A nanobody against a Planctomycetota nucleotidyl transferase domain protein

A glutamate on one of the target's helices is the landmark of this site: in the starting model, a tryptophan, a tyrosine and a phenylalanine from the nanobody gather around it, and an arginine pairs with its charge. The target is a polymerase nucleotidyl transferase domain-containing protein from Planctomycetota, possibly represented here by a single domain.

Target sequence: MDQGQAIIREKVLKFYKSVEKLFPVKKVFLYGSYAKGLANEHSDIDVAVVIDEADHSKRIEISAKLFHSAFDIDASIEPKCIFWDEYNNYDKASILSEIINTGVEIA

Starting nanobody (VHH): EVQLVESGGGLVQPGGSLRLSCAASGFTISDYWMSWVRQAPGKGLEWIGRIYLAGSANYNPSLKSLVTISRDNSKNTLYLQMNSLRAEDTATYYCARFDSDSFEYDYWGQGTTVTVSS

Here is the predicted structure of the unmutated complex.
Amino acid sequence: MDQGQAIIREKVLKFYKSVEKLFPVKKVFLYGSYAKGLANEHSDIDVAVVIDEADHSKRIEISAKLFHSAFDIDASIEPKCIFWDEYNNYDKASILSEIINTGVEIA
Amino acid sequence: EVQLVESGGGLVQPGGSLRLSCAASGFTISDYWMSWVRQAPGKGLEWIGRIYLAGSANYNPSLKSLVTISRDNSKNTLYLQMNSLRAEDTATYYCARFDSDSFEYDYWGQGTTVTVSS
């Protein structure tokens, strides 16, 4: 992990620590261009947050709170709310399979 | 052309049971995460549950004891079984297809209305 990726990892860890106080976070992945080593200074920091919440009606509310937490650390962090049952059934979902296969598990 | 058509709604007495159907065309239902969602009059959308590709289903905890989601892949049809219906279950019921690329619902049926009243 080079110095640029270490800085991004530190920001994602700060983000994780802030959101785990709000929700039962199971896993956090850095994915997208930063995880692939293809990012530039204009790239979003794509972060998947796996949350142990069974009621999918809460996705919009949870996503809004994740976005607010991300903005306080770095406006480039783009969080994605993934529920625990979605994660556990990911074998057939293309975006989740990509996140797991090409991403970096931070926590 | 992707299309979802719900049916089976109607008037039912409290304590009754009802099975809703969602006929899918233009895609194979077992290739997608399929969900049931409802909207009571004047309320927001409430997620009921989802069936995954392998056939397992997960439910809104508040409804878990009252509902069962199943599908018949040979008929390309999703089902919602509802039991012990209450006046608060009066709503329009939708089936929805989840798009794994956008990570959101991309197709919705027009809905079928269930009214629970004596």

Every structure and every effect on binding described here is computed rather than measured. Residues are numbered sequentially along each chain, with no antibody numbering scheme.

That glutamate is target Glu86, and its binder partners are Trp33 in CDR1, Arg50 and Tyr52 in CDR2, and Phe103 in CDR3. CDR3 also meets target Ile95, while the binder's framework residues Trp47, Asn60 and Pro61 lie against the target stretch from Ala54 to Ser57. The starting nanobody serves as the current lead until a design improves on it.

1. F103P, in CDR3, is predicted to diminish binding greatly. The binder's phenyl ring lies against target Lys80, Ile82, Glu86, Ile95 and Leu96, a largely hydrophobic patch where a strand meets helices. With proline, the nanobody has no reliable placement, probably because the small ring cannot cover that patch and also constrains the loop's backbone.

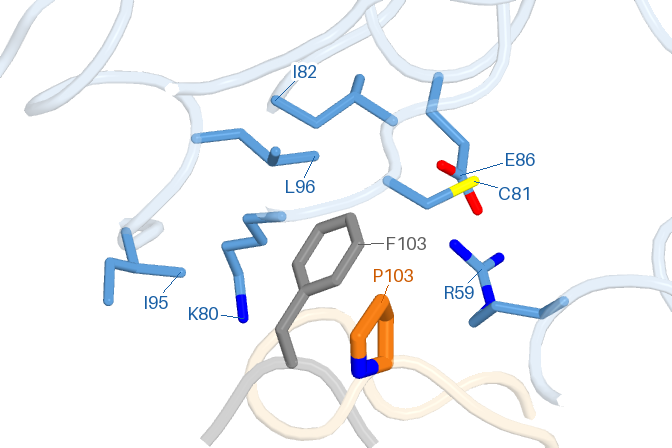
The F103P replacement, with the old side chain in gray, the new one in orange and target residues, including Lys80, Ile82, Glu86 and Ile95, in blue. Each close-up shows one of several predicted models, with close polar atoms joined by dashes; the description keeps to bonds found in a majority of the models.

2. With N58L, in CDR2, predicted affinity decreases sharply. Binder Asn58 rests against target Asp85, and the leucine design gives no trustworthy complex. The two side chains are similar in size, so the likely difficulty is a purely nonpolar group beside a carboxylate that prefers water or polar neighbors.

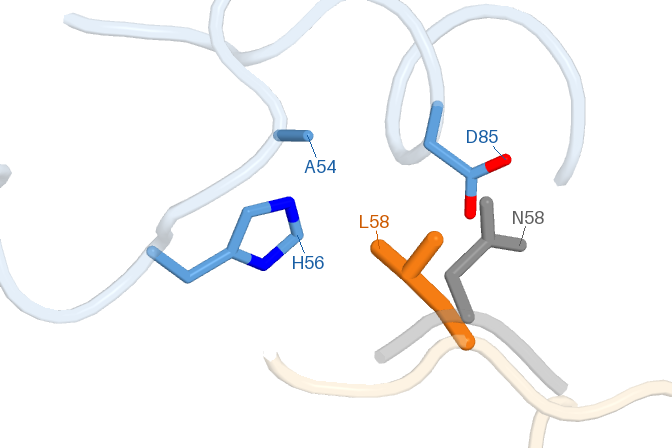
N58L beside target Ala54, His56 and Asp85.

3. The predicted effect of D101E, in CDR3, is positive. The aspartate only grazes target Ser94 and Ile95, and the longer glutamate does little more, adding a light touch on Ala93. The gains appear elsewhere: binder Trp33 and Ser100 both form hydrogen bonds to target Asp91, and Ser100 settles against target Ser94. The benefit may therefore be indirect, through better seating on this target loop. This design becomes the current lead.

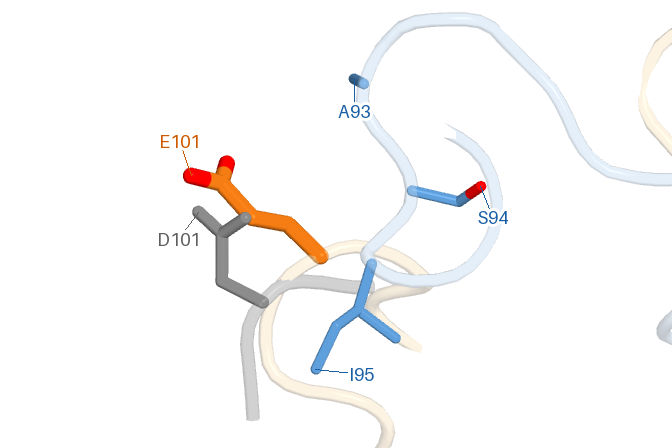
D101E with target Ala93, Ser94 and Ile95.

4. F103L has a strongly negative predicted effect. In the current lead, binder Phe103 contacts target Ile82, Glu86 and Ile95, whereas the leucine design cannot be placed with confidence. Leucine keeps the hydrophobic character but is smaller and lacks a flat face, which suggests that hydrophobicity alone is insufficient here.

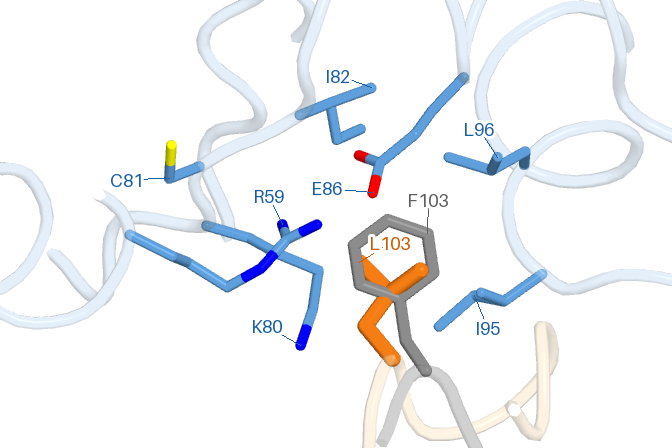
F103L among target residues including Ile82, Glu86, Ile95 and Leu96.

5. When F103P is made alongside binder Glu101, predicted affinity decreases steeply. The ring that covers target Ile82, Glu86 and Ile95 is gone, and no dependable binding mode emerges. The improvement two residues away apparently cannot make up for it.

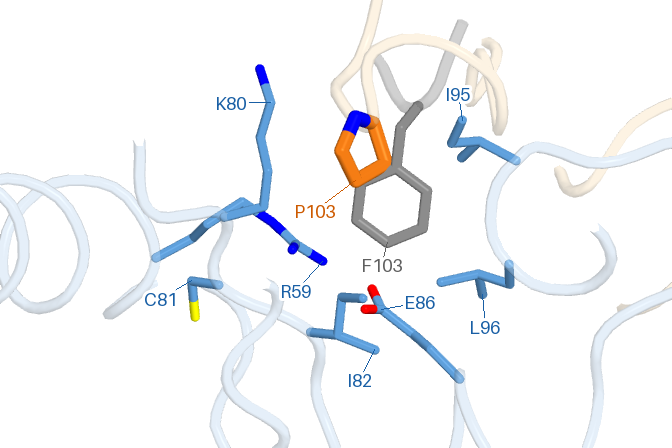
F103P with target Lys80, Ile82, Glu86, Ile95 and their neighbors.

6. S100N, in CDR3, is predicted to diminish binding. Asparagine keeps the serine's contacts with the target: the hydrogen bond to Asp91, the packing against Ser94 and the main-chain hydrogen bond with Ile95. Binder Trp33, however, loses its hydrogen bond to target Asp91 and gains contact with target Leu96. The larger side chain may disturb the way the two binder residues share that aspartate.

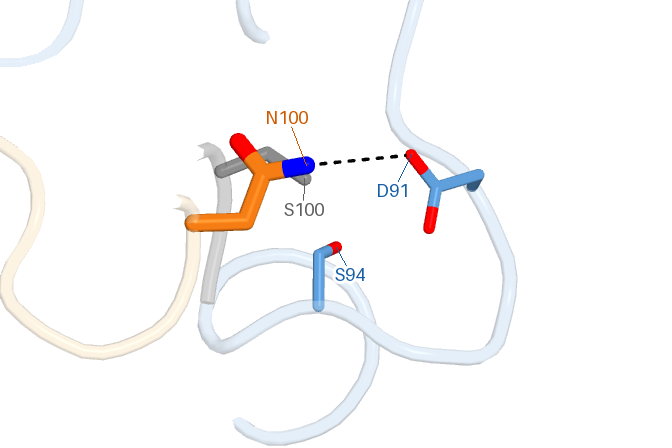
S100N next to target Asp91 and Ser94.

7. For F103R, the predicted effect is large and negative. Phenylalanine's packing against target Ile82, Glu86 and Ile95 gives way to an uncertain complex. Arginine might seem a partner for Glu86, but it would have to hold its charge beside two isoleucines and near target Arg59 and Lys80, which is probably costly.

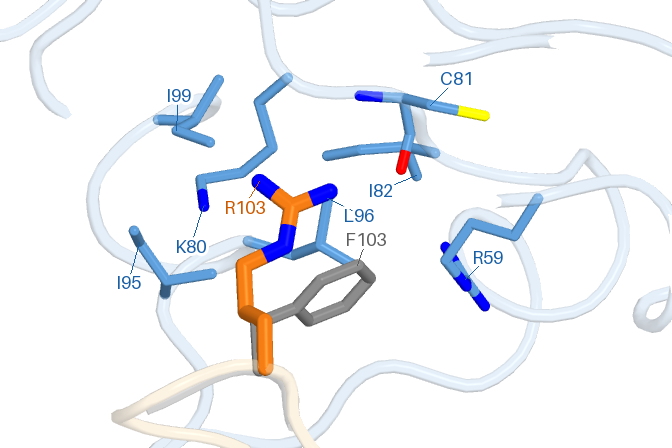
F103R laid onto the earlier design's pose, with target residues including Arg59, Lys80, Ile82 and Ile95.

8. Predicted affinity decreases greatly with Y52F, in CDR2. Binder Tyr52 lies against target Asp85, Glu86 and Asn89, and hydrogen bonds to Asp85 and the backbone of Glu86. Phenylalanine removes only the hydroxyl, yet the nanobody no longer finds a convincing position. That points to the tyrosine's hydrogen bonding as an important anchor on this helix.

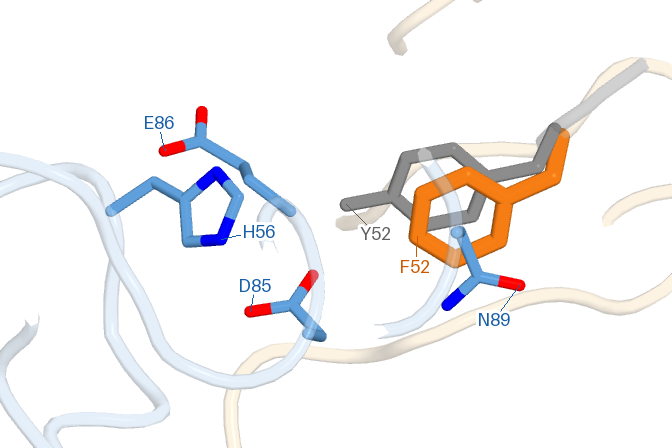
Y52F superposed on the earlier design's pose, beside target His56, Asp85, Glu86 and Asn89.

9. S100F is predicted to diminish binding severely. Binder Ser100 sits close to target Asp91 and Ser94, with its backbone bonded to that of Ile95, and the phenylalanine design has no well-defined fit. A bulky ring cannot supply serine's side-chain hydrogen bond and may hold the two backbones apart. The milder loss with asparagine is also consistent with a cramped, polar spot.

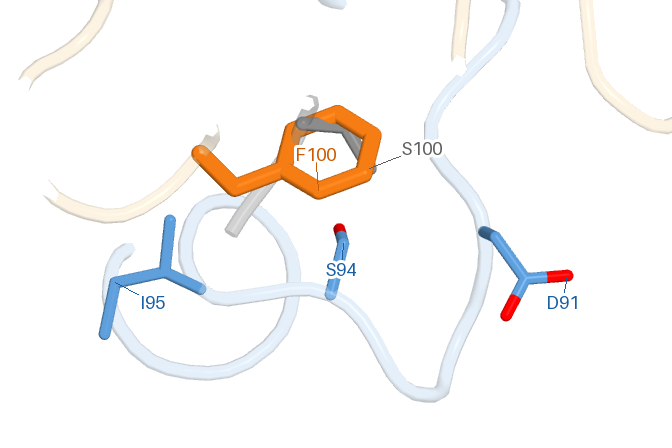
S100F with target Asp91, Ser94 and Ile95.

10. W33Q, in CDR1, has a very negative predicted effect. The binder's indole does two jobs, lying against target Glu86 and donating a hydrogen bond to target Asp91. Glutamine could in principle donate such a bond, but it yields no credible complex, so the broad, rigid ring probably matters as well.

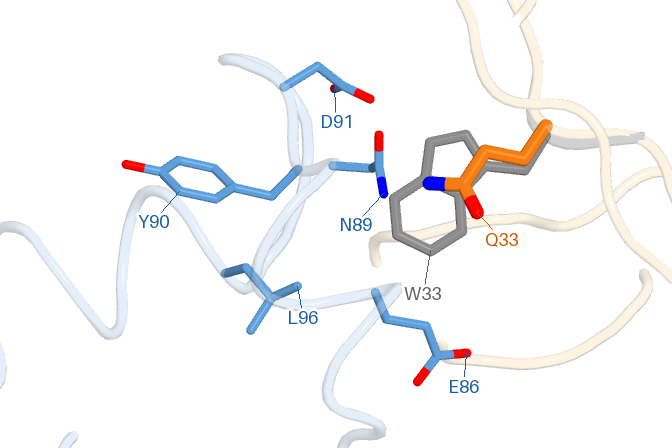
W33Q laid onto the earlier design's pose, near target Glu86, Asn89, Tyr90, Asp91 and Leu96.

11. With F103V, predicted affinity decreases by a wide margin. The contacts of binder Phe103 with target Ile82, Glu86 and Ile95 have no reliable counterpart in this design. Valine is shorter than leucine and branches next to the backbone, so it presumably cannot reach across the patch.

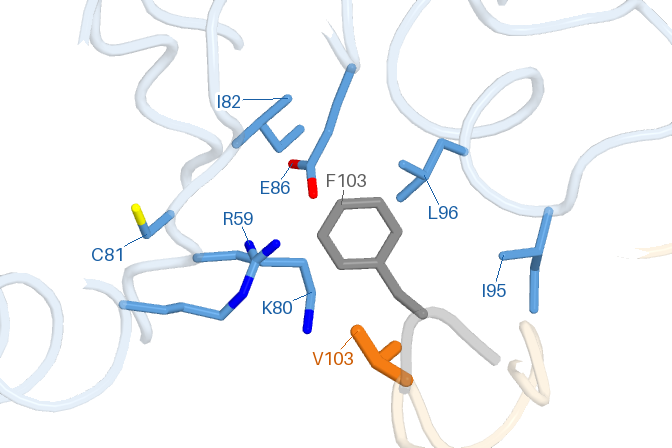
F103V facing target residues including Lys80, Ile82, Glu86 and Ile95.

12. The predicted effect of Y52L is strongly negative. Leucine gives up both the hydroxyl and the aromatic ring with which binder Tyr52 engages target Asp85, Glu86 and Asn89, and the nanobody's position becomes uncertain. An aliphatic side chain seems to have little to offer this polar, acidic surface.

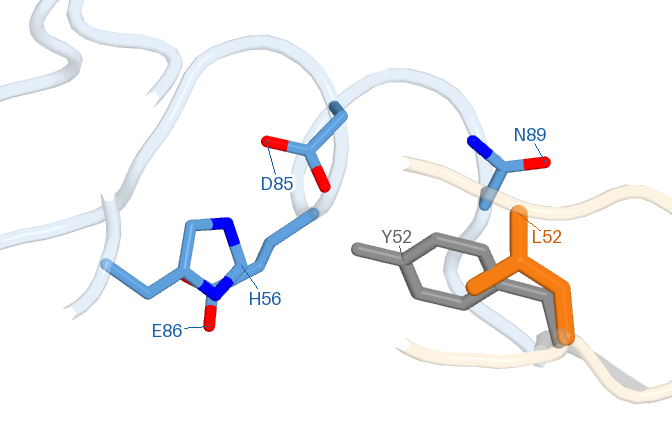
Y52L overlaid on the earlier design's pose, with target His56, Asp85, Glu86 and Asn89.

13. Y52H is predicted to diminish binding greatly. Histidine is aromatic and can form hydrogen bonds, but it too leaves the complex poorly defined. Its nitrogens lie closer to the backbone than a tyrosine hydroxyl does, and may fall short of target Asp85 and the Glu86 main chain. Taken with phenylalanine and leucine, this suggests a need for a polar group at tyrosine's full reach.

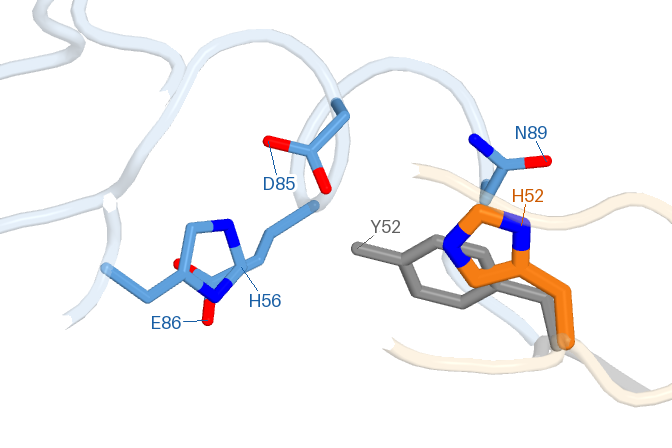
Y52H placed on the earlier design's pose, alongside target His56, Asp85, Glu86 and Asn89.

14. E101F is predicted to boost binding. Where the glutamate only brushes target Ala93, Ser94 and Ile95, phenylalanine makes real packing contact with Ile95. Binder Ser100 loses its hydrogen bond to target Asp91, but covering the isoleucine plausibly outweighs that. Removing a negative charge near target Glu98 may also help. This design becomes the current lead, with Phe101 carried forward in place of Glu101.

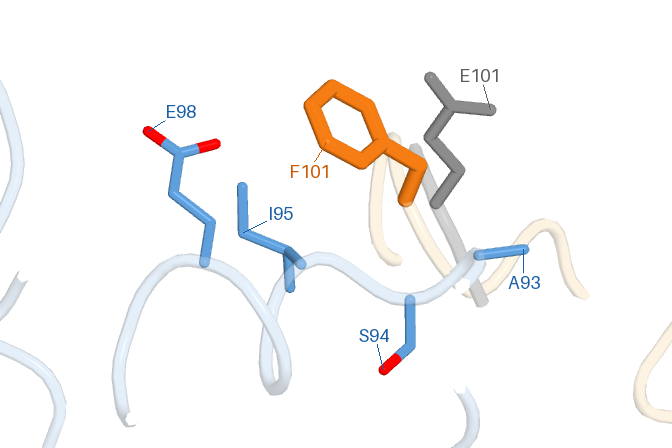
E101F with target Ala93, Ser94, Ile95 and Glu98.

15. F103I brings a large decrease in predicted affinity. In the current lead, binder Phe103 spans target Lys80, Ile82, Glu86 and Ile95, and isoleucine gives no secure placement. It fares like leucine and valine, so the new ring at binder position 101 does not appear to stand in for this one.

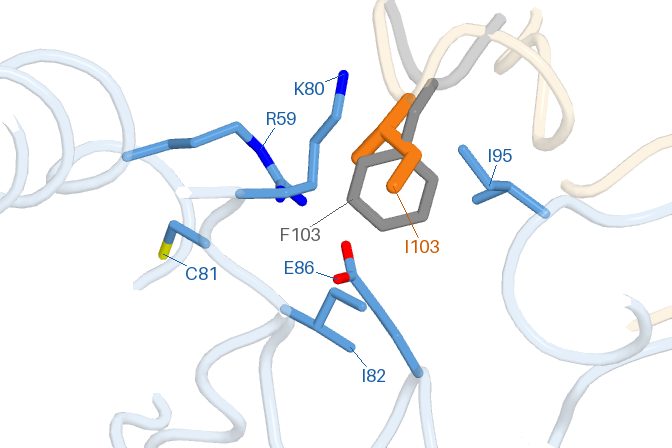
F103I amid target Arg59, Lys80, Cys81, Ile82, Glu86 and Ile95.

16. For W33P, the predicted effect is severely negative. Proline has neither the surface that tryptophan lays against target Glu86 nor a donor for target Asp91, and no reliable complex results. It might also distort CDR1, although the glutamine result suggests that losing the indole is damaging enough.

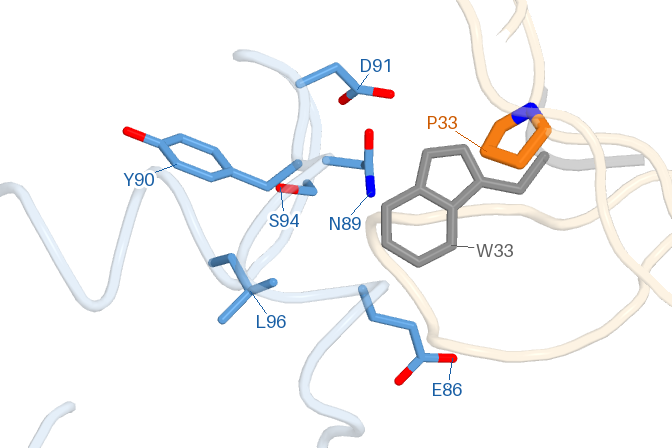
W33P near target residues including Glu86, Tyr90, Asp91 and Leu96.

17. Y52F, now combined with binder Phe101, is predicted to diminish binding sharply. Without the hydroxyl that bonds to target Asp85 and the Glu86 backbone, the binding mode is again unresolved. Added hydrophobic contact in CDR3 seems to be no substitute for these polar contacts in CDR2.

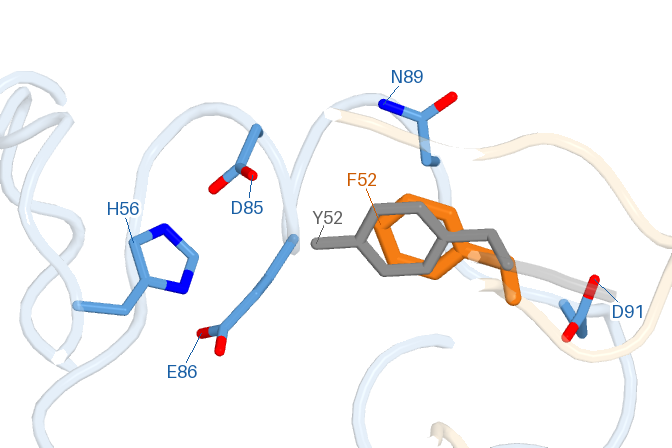
Y52F with target His56, Asp85, Glu86, Asn89 and Asp91.

18. Predicted affinity decreases with R50T, in CDR2. Binder Arg50 lies against target Glu86 and forms a salt bridge with it, despite sitting near the like charge of target Arg59. Threonine merely skims target His56, and binder Tyr52 loses its bond to the Glu86 backbone. In exchange, binder Asn58 hydrogen bonds to target Asp85 and binder Phe98 contacts target Arg59. The hold on Glu86 appears to be worth more than those gains and any relief from repulsion.

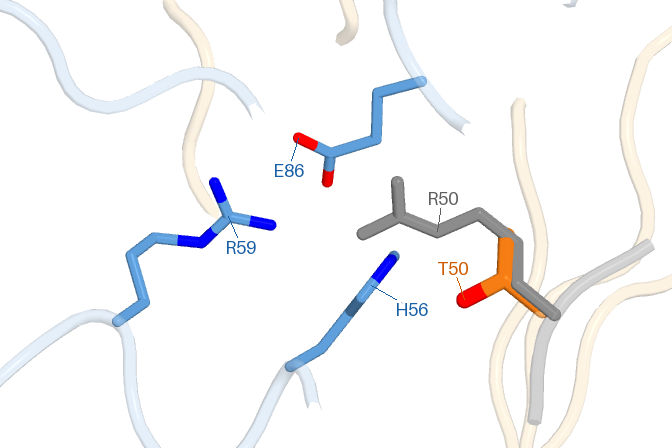
R50T beside target His56, Arg59 and Glu86.

19. F101I has a strongly negative predicted effect. The ring's packing against target Ile95 dwindles to glancing contacts with Ala93, Ser94 and Ile95. The shorter, branched isoleucine probably cannot cover the same surface. Aspartate and glutamate also touch only lightly here, though, so the contacts do not fully explain the size of the loss.

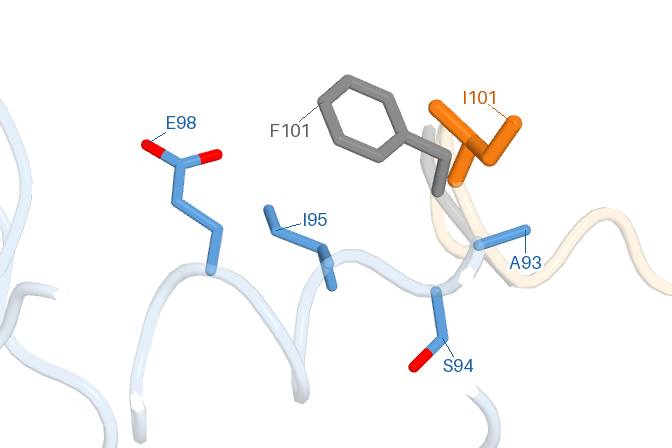
F101I next to target Ala93, Ser94, Ile95 and Glu98.

The best overall is design 14. It differs from the start only by D101F, reached by way of glutamate, and has a confidently modelled interface and a large increase in predicted affinity.

Final nanobody: EVQLVESGGGLVQPGGSLRLSCAASGFTISDYWMSWVRQAPGKGLEWIGRIYLAGSANYNPSLKSLVTISRDNSKNTLYLQMNSLRAEDTATYYCARFDSFSFEYDYWGQGTTVTVSS

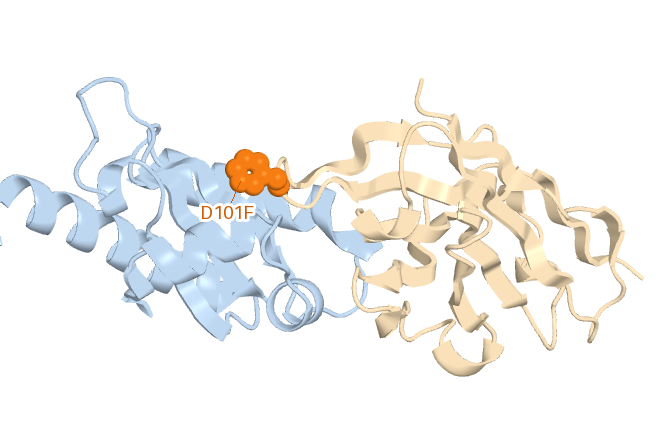
The whole final complex, with the target in pale blue, the binder in pale orange and the side chain changed by D101F as orange spheres.

The predictions favor a binder that brings aromatic rings to this target's hydrophobic patch and well-placed polar groups to its acidic residues. In CDR3, they favor phenylalanine at position 103, across target Lys80, Ile82, Glu86 and Ile95, and another at 101, against Ile95. Binder position 100 is best left as a small, polar serine, with its backbone paired to that of target Ile95. Around target Glu86, the preferred binder residues are Arg50 for the salt bridge, Tyr52 for hydrogen bonds to target Asp85 and the Glu86 backbone, and Trp33 for packing and a bond to target Asp91.

The models disfavor aliphatic substitutes for either CDR3 phenylalanine, proline or arginine at binder position 103, added bulk at 100, and leucine in place of the polar Asn58. They also argue against giving up the indole at 33, the arginine at 50 or the hydroxyl at 52. The predicted gains come from keeping those contacts and giving a loosely engaged neighbor, position 101, a side chain that reaches the target.